The target was the EIIA domain of an N-acetylglucosamine/galactosamine phosphotransferase system from Lactobacillaceae, part of the machinery by which bacteria import sugars and phosphorylate them on the way in. Every structure and every outcome in these notes was computed; nothing here was measured.

Target sequence: MQIIVTGHGQFGTGIESTVKLLAGSIKNVKYIDFTSEMNEDDLAERFASILKKDFHAVFFCDLVGGTPYKQAVLKKDKYDIAVVGGCNVGSLLEIGLQTDLTIATDVHEIAHKLIAATKVGAREFGTYQTQNTASGEDGI

The site was a mostly greasy patch on two helices and the loop after the first. L21 and L22 ended one helix, A23, G24 and S25 followed in the loop, and E94, L97 and Q98 lay along the other helix. The patch thus offered leucines to cover, one acidic side chain and some exposed backbone.

The binder was a nanobody, numbered here straight along the chain rather than by an antibody scheme.

Starting binder sequence: EVQLVESGGGQVETGGSLRLSCQASGSTDSIAFTAWFRQRPGKEREFVATIGNLNGITTYGSSVKGRFTISRDNAKSTVYLQMNSLKPEDTAVYYCYALAVGVISWGQGTQVTVSS

Here is the predicted structure of the unmutated complex.
């Protein structure tokens, strides 16, 4: 299976740049931008092209209800798809580096894991139970 | 909370080998992955290697692939970086870090110096 990170502007390639910095790469993750030069048919063709290579996908979209999200939902009748909004780079790293996507088979299990990790990763300073934080800013 | 302590840095001749250790303490069961970066003198930070906590899947930077091996010992909560066929270009400060429950923890770094 694959994860398709997609969103408005350079959201997809922006997330990719963070992944490159922090982890080098994540196997079977694709990054697709919906830029101002594209219409929804252009995006739908990009999705179809990627899905022909692997029919099993989790779409990890920037926003629920945006064009990338809606175009991903339209692919569910032909492909084995889970669609998630509210993409977060932290959850992508955690789940993408813990899971072998080349052998994973349940797109909904991966979608649920991404959602759970995203919710946990969204925190205000000082609102977590132990208040322990990473020391030293220069390590990354 | 996760704390990381790096060790095993030092000076070695070209072609030599060195093993770095990254020992984790605290809530180590929550670690998603551990990674190594390095910073060479006057250069940008460079990704070196990762290991996934549960799946053991490894990823390597192109400059170290085939020479370096990342591994883990769960009983010791320690991740290792075995560095073989060392070159002067591998001279750097090596940092480990881990992601756990949305929080990055990292060590202070360990110096590796490869002399010609």
């Amino acid at each position: 299976m694959q994860i398709i990170v997609t969103g408005h502007g350079q959201f997809g390639t922006g997330i990719e740049s963070t992944v490159k910095l922090l982890a080098g790469s994540i196997k079977n993750v694709k990054y697709i931008d919906f830029t101002s030069e594209m219409n929804e048919d252009d995006l739908a063709e990009r999705f179809a092209s990627i899905l022909k290579k692997d029919f099993h996908a989790v779409f990890f979209c920037d926003l629920v209800g945006g064009t990338p999200y809606k175009q991903a939902v339209l692919k569910k009748d032909k492909y084995d798809i889970a669609v998630v909004g509210g993409c977060n780079v932290g959850s992508l790293l955690e789940i993408g580096l813990q899971t072998d996507l080349t052998i994973a088979t349940d797109v909904h299990e991966i979608a649920h894991k991404l959602i759970a990790a995203t919710k946990v990763g969204a925190r205000e300073f000082g609102t977590y139970q132990t208040q322990n934080t990473a020391s030293g800013e220069d390590g990354i | 909370e996760v704390q990381l302590v790096e060790s095993g840095g030092g000076q070695v001749e070209t072609g030599g080998s060195l093993r770095l250790s990254c020992q984790a303490s605290g809530s180590t069961d929550s670690i998603a992955f551990t990674a190594w970066f390095r910073q060479r003198p006057g250069k940008e930070r460079e990704f070196v290697a990762t290991i996934g906590n549960l799946n053991g899947i490894t990823t390597y930077g192109s400059s170290v692939k085939g020479r370096f091996t990342i591994s883990r010992d769960n009983a010791k909560s320690t991740v290792y970086l075995q560095m073989n066929s060392l070159k002067p270009e591998d001279t750097a400060v090596y940092y480990c870090y881990a992601l756990a429950v949305g929080v990055i923890s990292w060590g202070q770094g360990t110096q590796v110096t490869v002399s010609s």

In the starting model, CDR1 laid A32 against the target's E94 and Q98, and F33 against L97. Framework residues F37 and F47 covered L21, L22, A23 and G24. In CDR2, T50 touched A23 and the side chain of N55 hydrogen-bonded to the backbone of L97. In CDR3, Y97 covered L22 and hydrogen-bonded to its backbone, L99 sat on E94, and the backbone of V101 hydrogen-bonded to E94. This design was the first reference; each round below was compared with the reference of the moment.

Round 1 took I57L+Y97E+L99I, one mutation in CDR2 and two in CDR3. Grafting them onto the reference was predicted to loosen its grip on the target. In the reference, Y97 covered L22 and bonded to its backbone, L99 lay on E94, and I57 had no lasting contact. The variant could not be placed reliably, so its new contacts are unknown. A likely factor is Y97E, which put a charge where an aromatic ring had met a leucine. The reference stayed as it was.

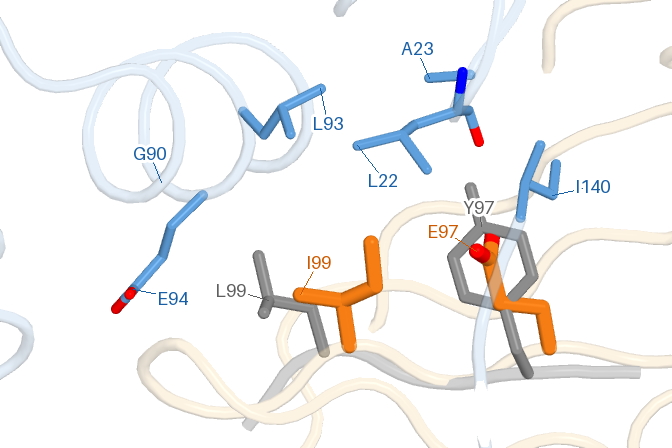
Close-up of Y97E and L99I, old side chains gray, new ones orange, and target residues including L22, L93 and E94 blue. In every panel, a dashed line is a polar contact in that particular model; the discussion ignores those that don't recur across predictions.

Round 2 took G52V+L54K+T59D, all in CDR2. In this variant, recognition of the target was predicted to be improved over the reference. G52 had only grazed L97; V52 lay firmly on L97 and Q98. T59 had brushed A23 and S25; the D59 side chain hydrogen-bonded to S25 and to its backbone. K54, like L54, made only slight contact with Q98. Elsewhere F33 gained contact with A23, while N55 lost its bond to L97. Added greasy contact and a polar partner for S25 probably helped, though the three shares cannot be separated. All three mutations were carried forward in the new reference.

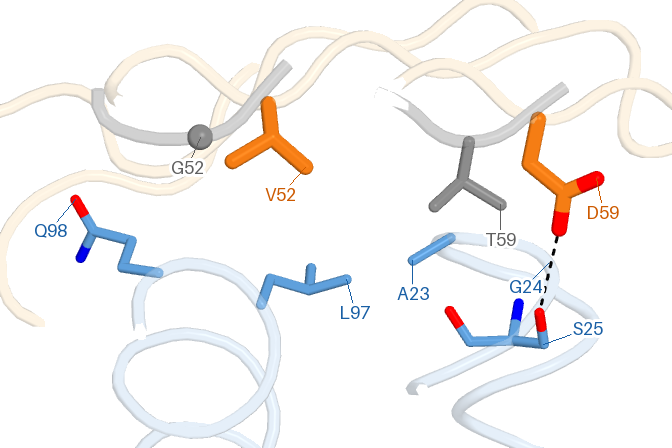
Close-up of G52V and T59D with target residues A23, G24, S25, L97 and Q98.

Round 3 took F33Y+K54L+Y97T+L99I, spread over all three CDRs. Due to these mutations, the interaction was predicted to be badly undermined. In the reference, F33 covered A23 and L97, Y97 held L22 by contact and hydrogen bond, and L99 lay on L93 and E94; K54 only grazed Q98. No trustworthy pose came back for the variant. Y97T swapped a broad ring for a small side chain, which plausibly left L22 less covered, but the round does not isolate it. The reference stood.

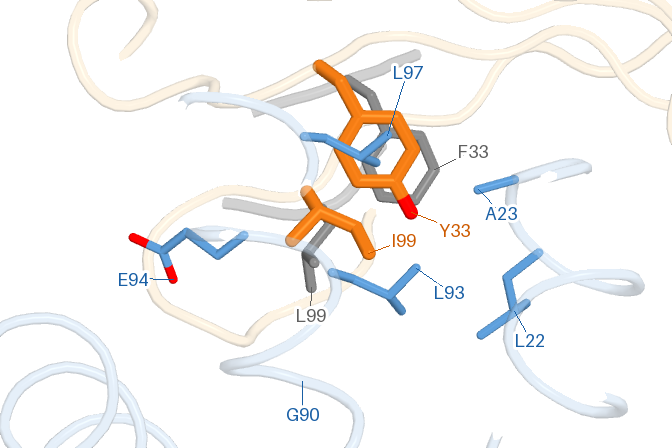
Close-up of F33Y and L99I with target residues including A23, L93, E94 and L97.

Round 4 took D59R+Y97N+L99I+I104L, one mutation in CDR2 and three in CDR3. Binding after them was predicted to be far weaker. D59 had been hydrogen-bonded to S25, Y97 to the backbone of L22, and L99 had rested on L93 and E94; I104 had no lasting contact. The variant's own contacts could not be read from a dependable model. D59R replaced a short acid with a long base, so the pairing with S25 may well have been lost. The reference was kept.

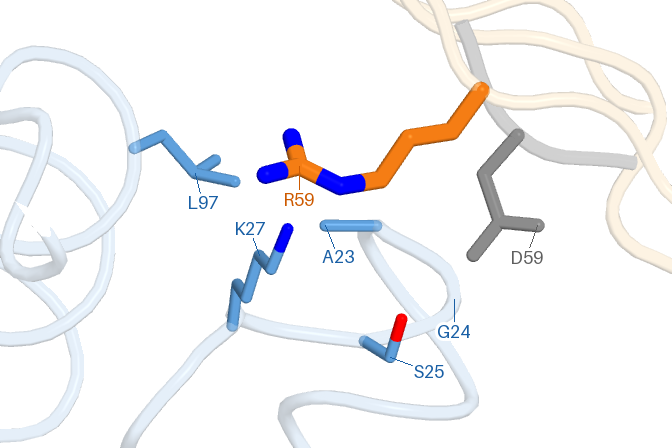
Close-up of D59R with target residues A23, G24, S25, K27 and L97.

Round 5: scored V103P, a single mutation in CDR3. Predicted verdict: a large loss. V103 had made only passing contact with the target's R123, so lost contact alone does not account for the size of the drop, and the variant had no dependable pose to consult. Proline stiffens a chain, and the likelier inference is that it disturbed the shape of CDR3. The reference kept V103.

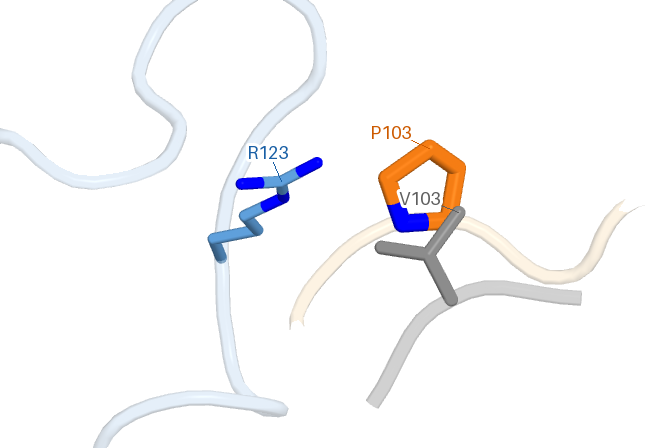
Close-up of V103P with target residue R123.

Round 6 took K54F, a single mutation in CDR2. Entry note: the K54F variant of this binder was predicted to bind the target much less tightly than the reference. K54 had merely grazed Q98, so little contact was there to lose. Phenylalanine exchanged a flexible charged chain for a rigid, greasy ring, but the recorded contacts do not explain so large an effect, and the variant's pose was too uncertain to help. K54 stayed in the reference.

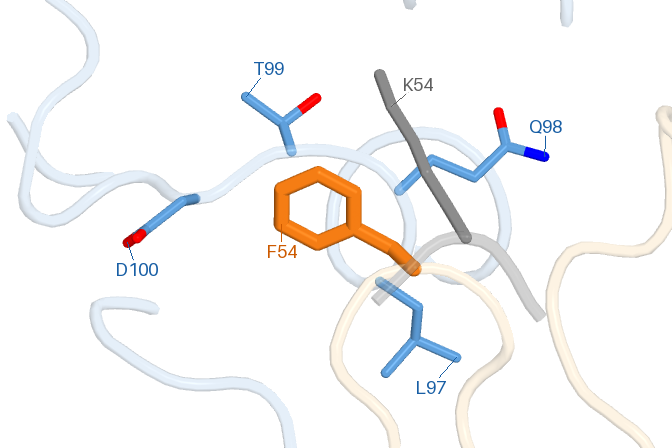
Close-up of K54F with target residues L97, Q98, T99 and D100.

Round 7 took Y97F+L99M+V103L, all in CDR3. Grafting them onto the reference was predicted to loosen its grip on the target severely. Y97 had lain on L22 and hydrogen-bonded to its backbone, L99 had covered L93 and E94, and V103 had skimmed R123. Y97F kept the ring but removed the hydroxyl, and with it the means for that side-chain hydrogen bond, a plausible part of the loss. The blame cannot be divided among the three, since the variant was not placed with confidence. The reference did not change.

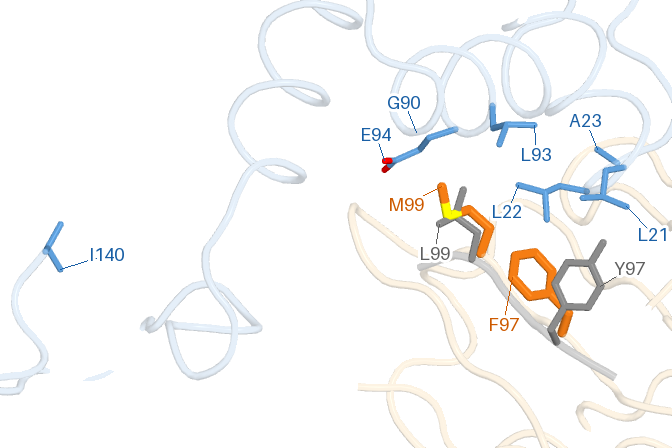
Close-up of Y97F and L99M with target residues including L21, L22, L93 and E94.

Round 8 took V101R, a single mutation in CDR3. In this variant, recognition of the target was predicted to be about equal to that of the reference. V101 had hydrogen-bonded through its backbone to E94 and R123, and its side chain had rested on V120. R101 kept both backbone bonds but not the contact with V120. Since the bonds did not run through the side chain, it could presumably change without breaking them. With no gain to bank, the reference kept V101.

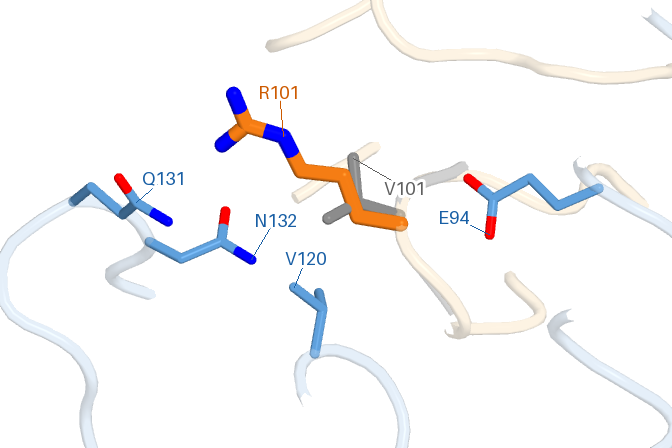
Close-up of V101R with target residues E94, V120, Q131 and N132.

Round 9 took I31S+V101H+G102R, one mutation in CDR1 and two in CDR3. Due to these, the interaction was predicted to be badly undermined. I31 had lightly touched Q98, V101 had held E94 and R123 through its backbone while covering V120, and G102 had made a backbone hydrogen bond to E94. The variant's pose was not reliable. Glycine has no side chain, so G102R added considerable bulk at a close contact, a possible cause among three changes. The reference remained.

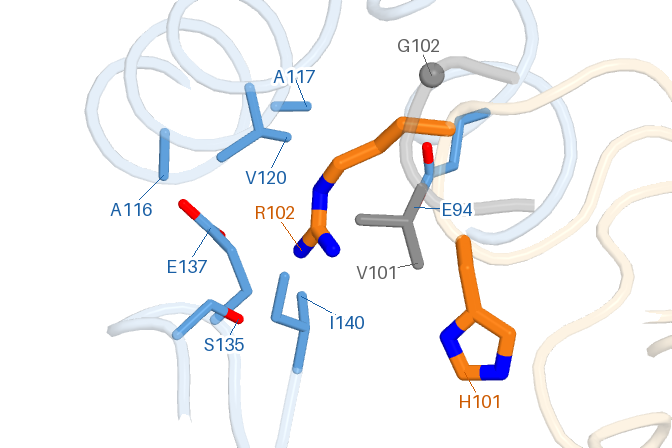
Close-up of V101H and G102R with target residues including E94, A116, A117 and V120.

Round 10 took I31V+F33Y+A100E+G102K, two mutations in CDR1 and two in CDR3. Binding after them was predicted to be far weaker. F33 had covered A23 and L97, G102 had bonded to E94 through its backbone, and I31 and A100 had lightly touched Q98 and E94. No firm pose emerged for the variant. A100E brought a negative charge next to the target's own E94, where repulsion would be expected, though three other changes came with it. The reference was unchanged.

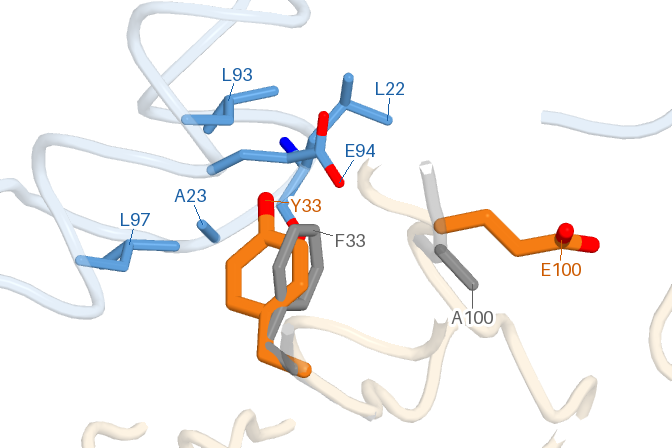
Close-up of F33Y and A100E, the variant laid onto the earlier design's pose, with target residues L22, A23, L93, E94 and L97.

Round 11: scored T50R, a single mutation in CDR2. Predicted verdict: a plain gain. T50 had only rested on A23. R50 kept that contact, and its side chain added hydrogen bonds to the backbone of A23 and S25. Arginine's longer, strongly polar side chain probably made these bonds possible where threonine had made none. As the only change, T50R can be credited with the predicted gain, and it was carried into the new reference.

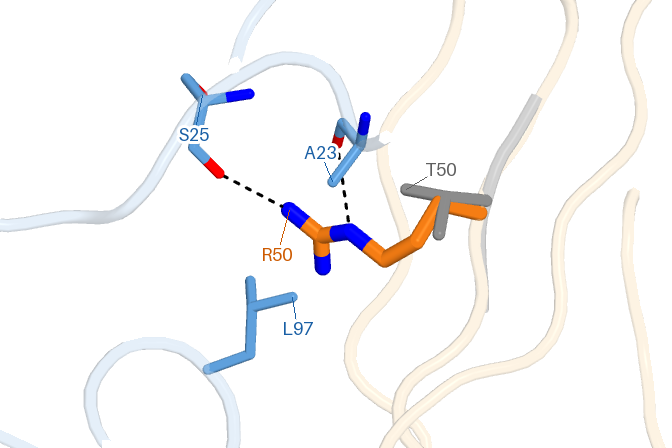
Close-up of T50R with target residues A23, S25 and L97.

Round 12 took A32S+F33V+L99H, two mutations in CDR1 and one in CDR3. Entry note: this variant of the binder was predicted to bind the target far less tightly than the reference. A32 had lain on E94 and Q98, F33 on A23, L93 and L97, and L99 on L93 and E94. F33V gave up an aromatic ring for a much smaller side chain, which probably covered the leucines less well. The model of the variant was too unsure to show what replaced these contacts. The reference stood.

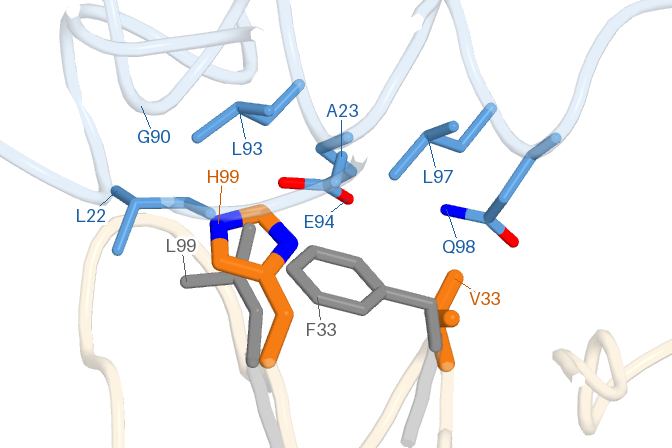
Close-up of F33V and L99H with target residues including A23, L93, E94 and L97.

Round 13 took V52L+K54N+D59Q, all in CDR2. Grafting them onto the reference was predicted to loosen its grip on the target. This variant did have a readable pose, and its contacts looked no poorer. L52 still lay on L97, the N54 side chain hydrogen-bonded to the backbone of Q98, and Q59 kept both bonds at S25 while adding contact with G24 and S25. The contacts therefore do not explain the decline. V52, K54 and D59 were retained.

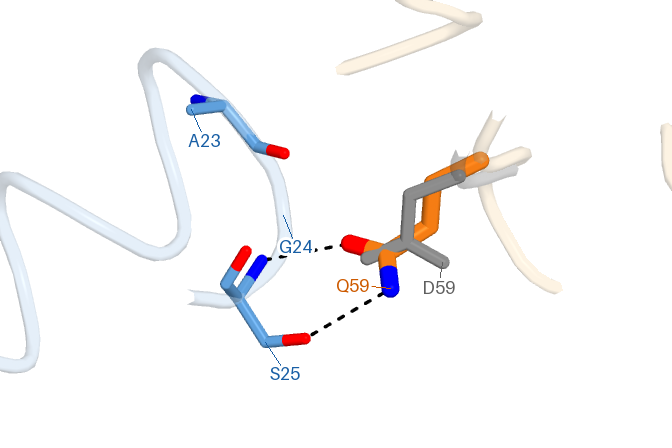
Close-up of D59Q with target residues A23, G24 and S25.

Round 14 took F33Y+R50N+A100S+V101Y, across all three CDRs. In this variant, recognition of the target was predicted to be far poorer than in the reference. F33 had covered A23, L93 and L97, R50 had hydrogen-bonded to the backbone of A23 and S25, V101 had bonded to E94 and R123 through its own backbone, and A100 had skimmed E94. The variant settled into no reliable pose. Asparagine is much shorter than arginine, so R50N may have forfeited the bonds to the loop. The reference was kept.

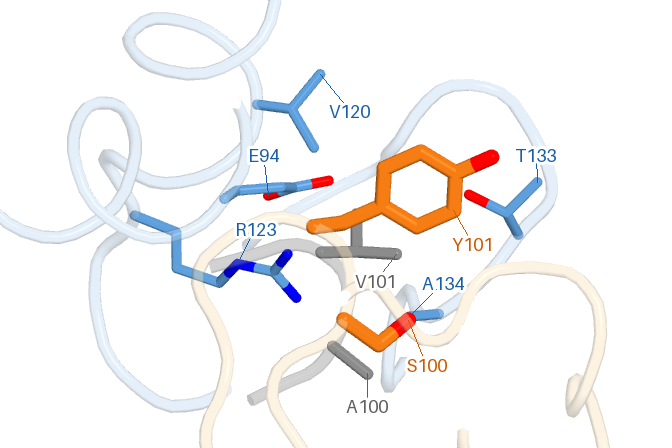
Close-up of A100S and V101Y with target residues including E94, V120 and R123.

Round 15 took V101K+G102P+V103Y, three neighbors in CDR3. Due to these, the interaction was predicted to be badly undermined. The pose was readable, and it showed new contacts: K101 formed a salt bridge with E94, and P102 lay against V120, G121 and R123. Y103, like V103, barely met R123. But the backbone hydrogen bonds from positions 101 and 102 were gone. The rigid proline may have cost the loop those bonds, and the salt bridge evidently did not compensate in the prediction. The reference held.

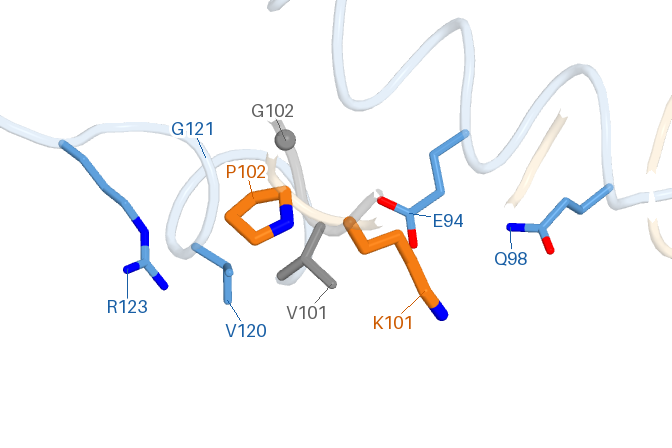
Close-up of V101K and G102P with target residues E94, Q98, V120, G121 and R123.

Round 16 took A32L+F33I+L99Y, two mutations in CDR1 and one in CDR3. Binding after them was predicted to be far weaker. In the reference, A32 had fitted against E94 and Q98, F33 against A23, L93 and L97, and L99 against L93 and E94. All three replacements could still make greasy contact, so a change of size and shape is the likelier trouble than polarity. That remains a guess, as the variant had no trustworthy pose. The reference was retained.

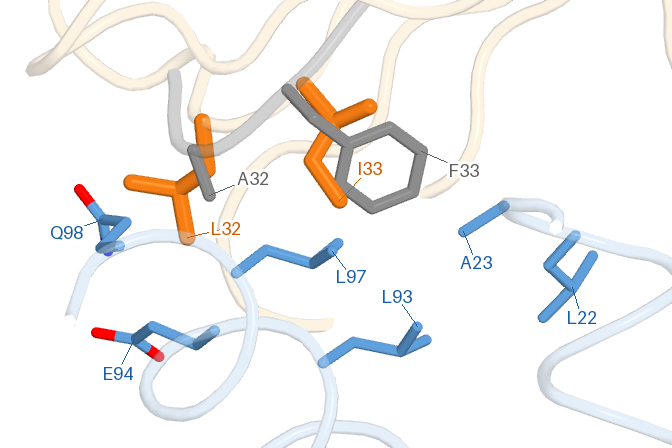
Close-up of A32L and F33I with target residues including A23, L93, E94, L97 and Q98.

Round 17: scored N53T+I57H+V101R+V103Q, two mutations in CDR2 and two in CDR3. Predicted verdict: a plain gain. V103 had only skimmed R123; Q103 hydrogen-bonded to it, as a polar side chain plausibly could where valine could not. R101 kept the backbone bonds to E94 and R123 and rested on V120. N55 regained its bond to the backbone of L97. Positions 53 and 57 had no lasting contact before or after. The four shares were not separated, though V101R alone had been neutral in an earlier reference. All four mutations were carried forward.

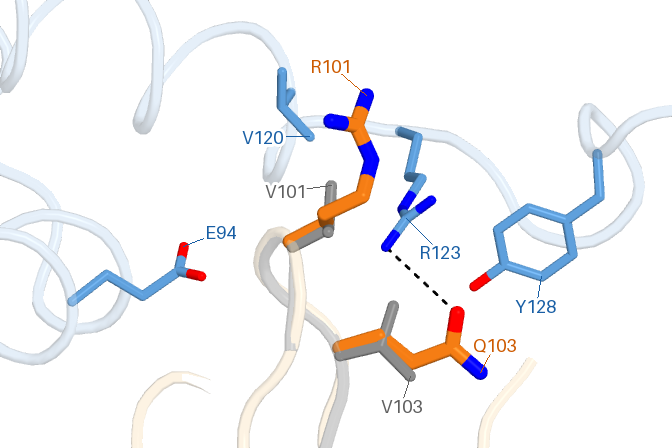
Close-up of V101R and V103Q with target residues E94, V120, R123 and Y128.

The round 17 variant was the best design overall, predicted to bind far better than the starting one. From start to finish it gained T50R, G52V, N53T, L54K, I57H, T59D, V101R and V103Q.

Final binder sequence: EVQLVESGGGQVETGGSLRLSCQASGSTDSIAFTAWFRQRPGKEREFVARIVTKNGHTDYGSSVKGRFTISRDNAKSTVYLQMNSLKPEDTAVYYCYALARGQISWGQGTQVTVSS

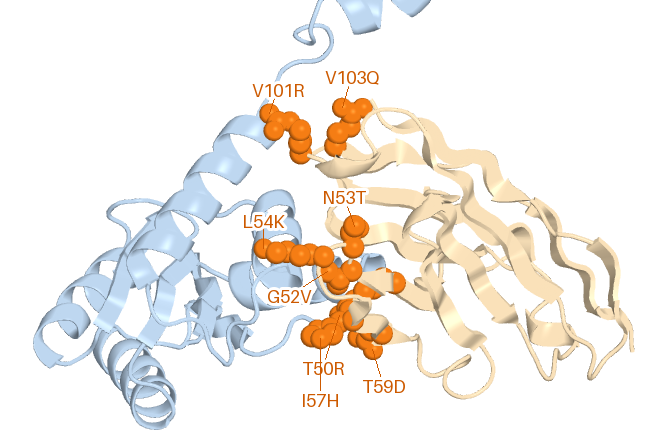
The whole final complex, target pale blue and binder pale orange, with the side chains that differ from the start shown as orange spheres.

For this target, the predictions favor a greasy core with polar contacts around it. F33, L99 and Y97 cover the leucines at L22, L93 and L97, and Y97 also bonds to the backbone of L22. No replacement tried at these three positions came out ahead, not even close relatives such as F33Y, L99I or Y97F, but each was tested alongside other changes. A32 fits the same pattern, with the same doubt.

Around the loop from A23 to S25, the predictions favor a long, hydrogen-bonding side chain at position 50, where arginine has the clearest support, and an acid at 59. A modest greasy residue at 52 suits L97. Lysine at 54 is preferable to phenylalanine, for reasons the contacts do not show.

In CDR3, the backbone bonds to E94 and R123 seem worth protecting. Position 101 tolerates arginine, while 102 is best left as glycine, since arginine, lysine and proline there all came with large predicted losses in combined changes. At 103 a polar side chain that can bond to R123, such as glutamine, looks favorable, and proline should be avoided. Extra contacts alone are a poor guide: rounds 13 and 15 both gained some and were still predicted to bind worse.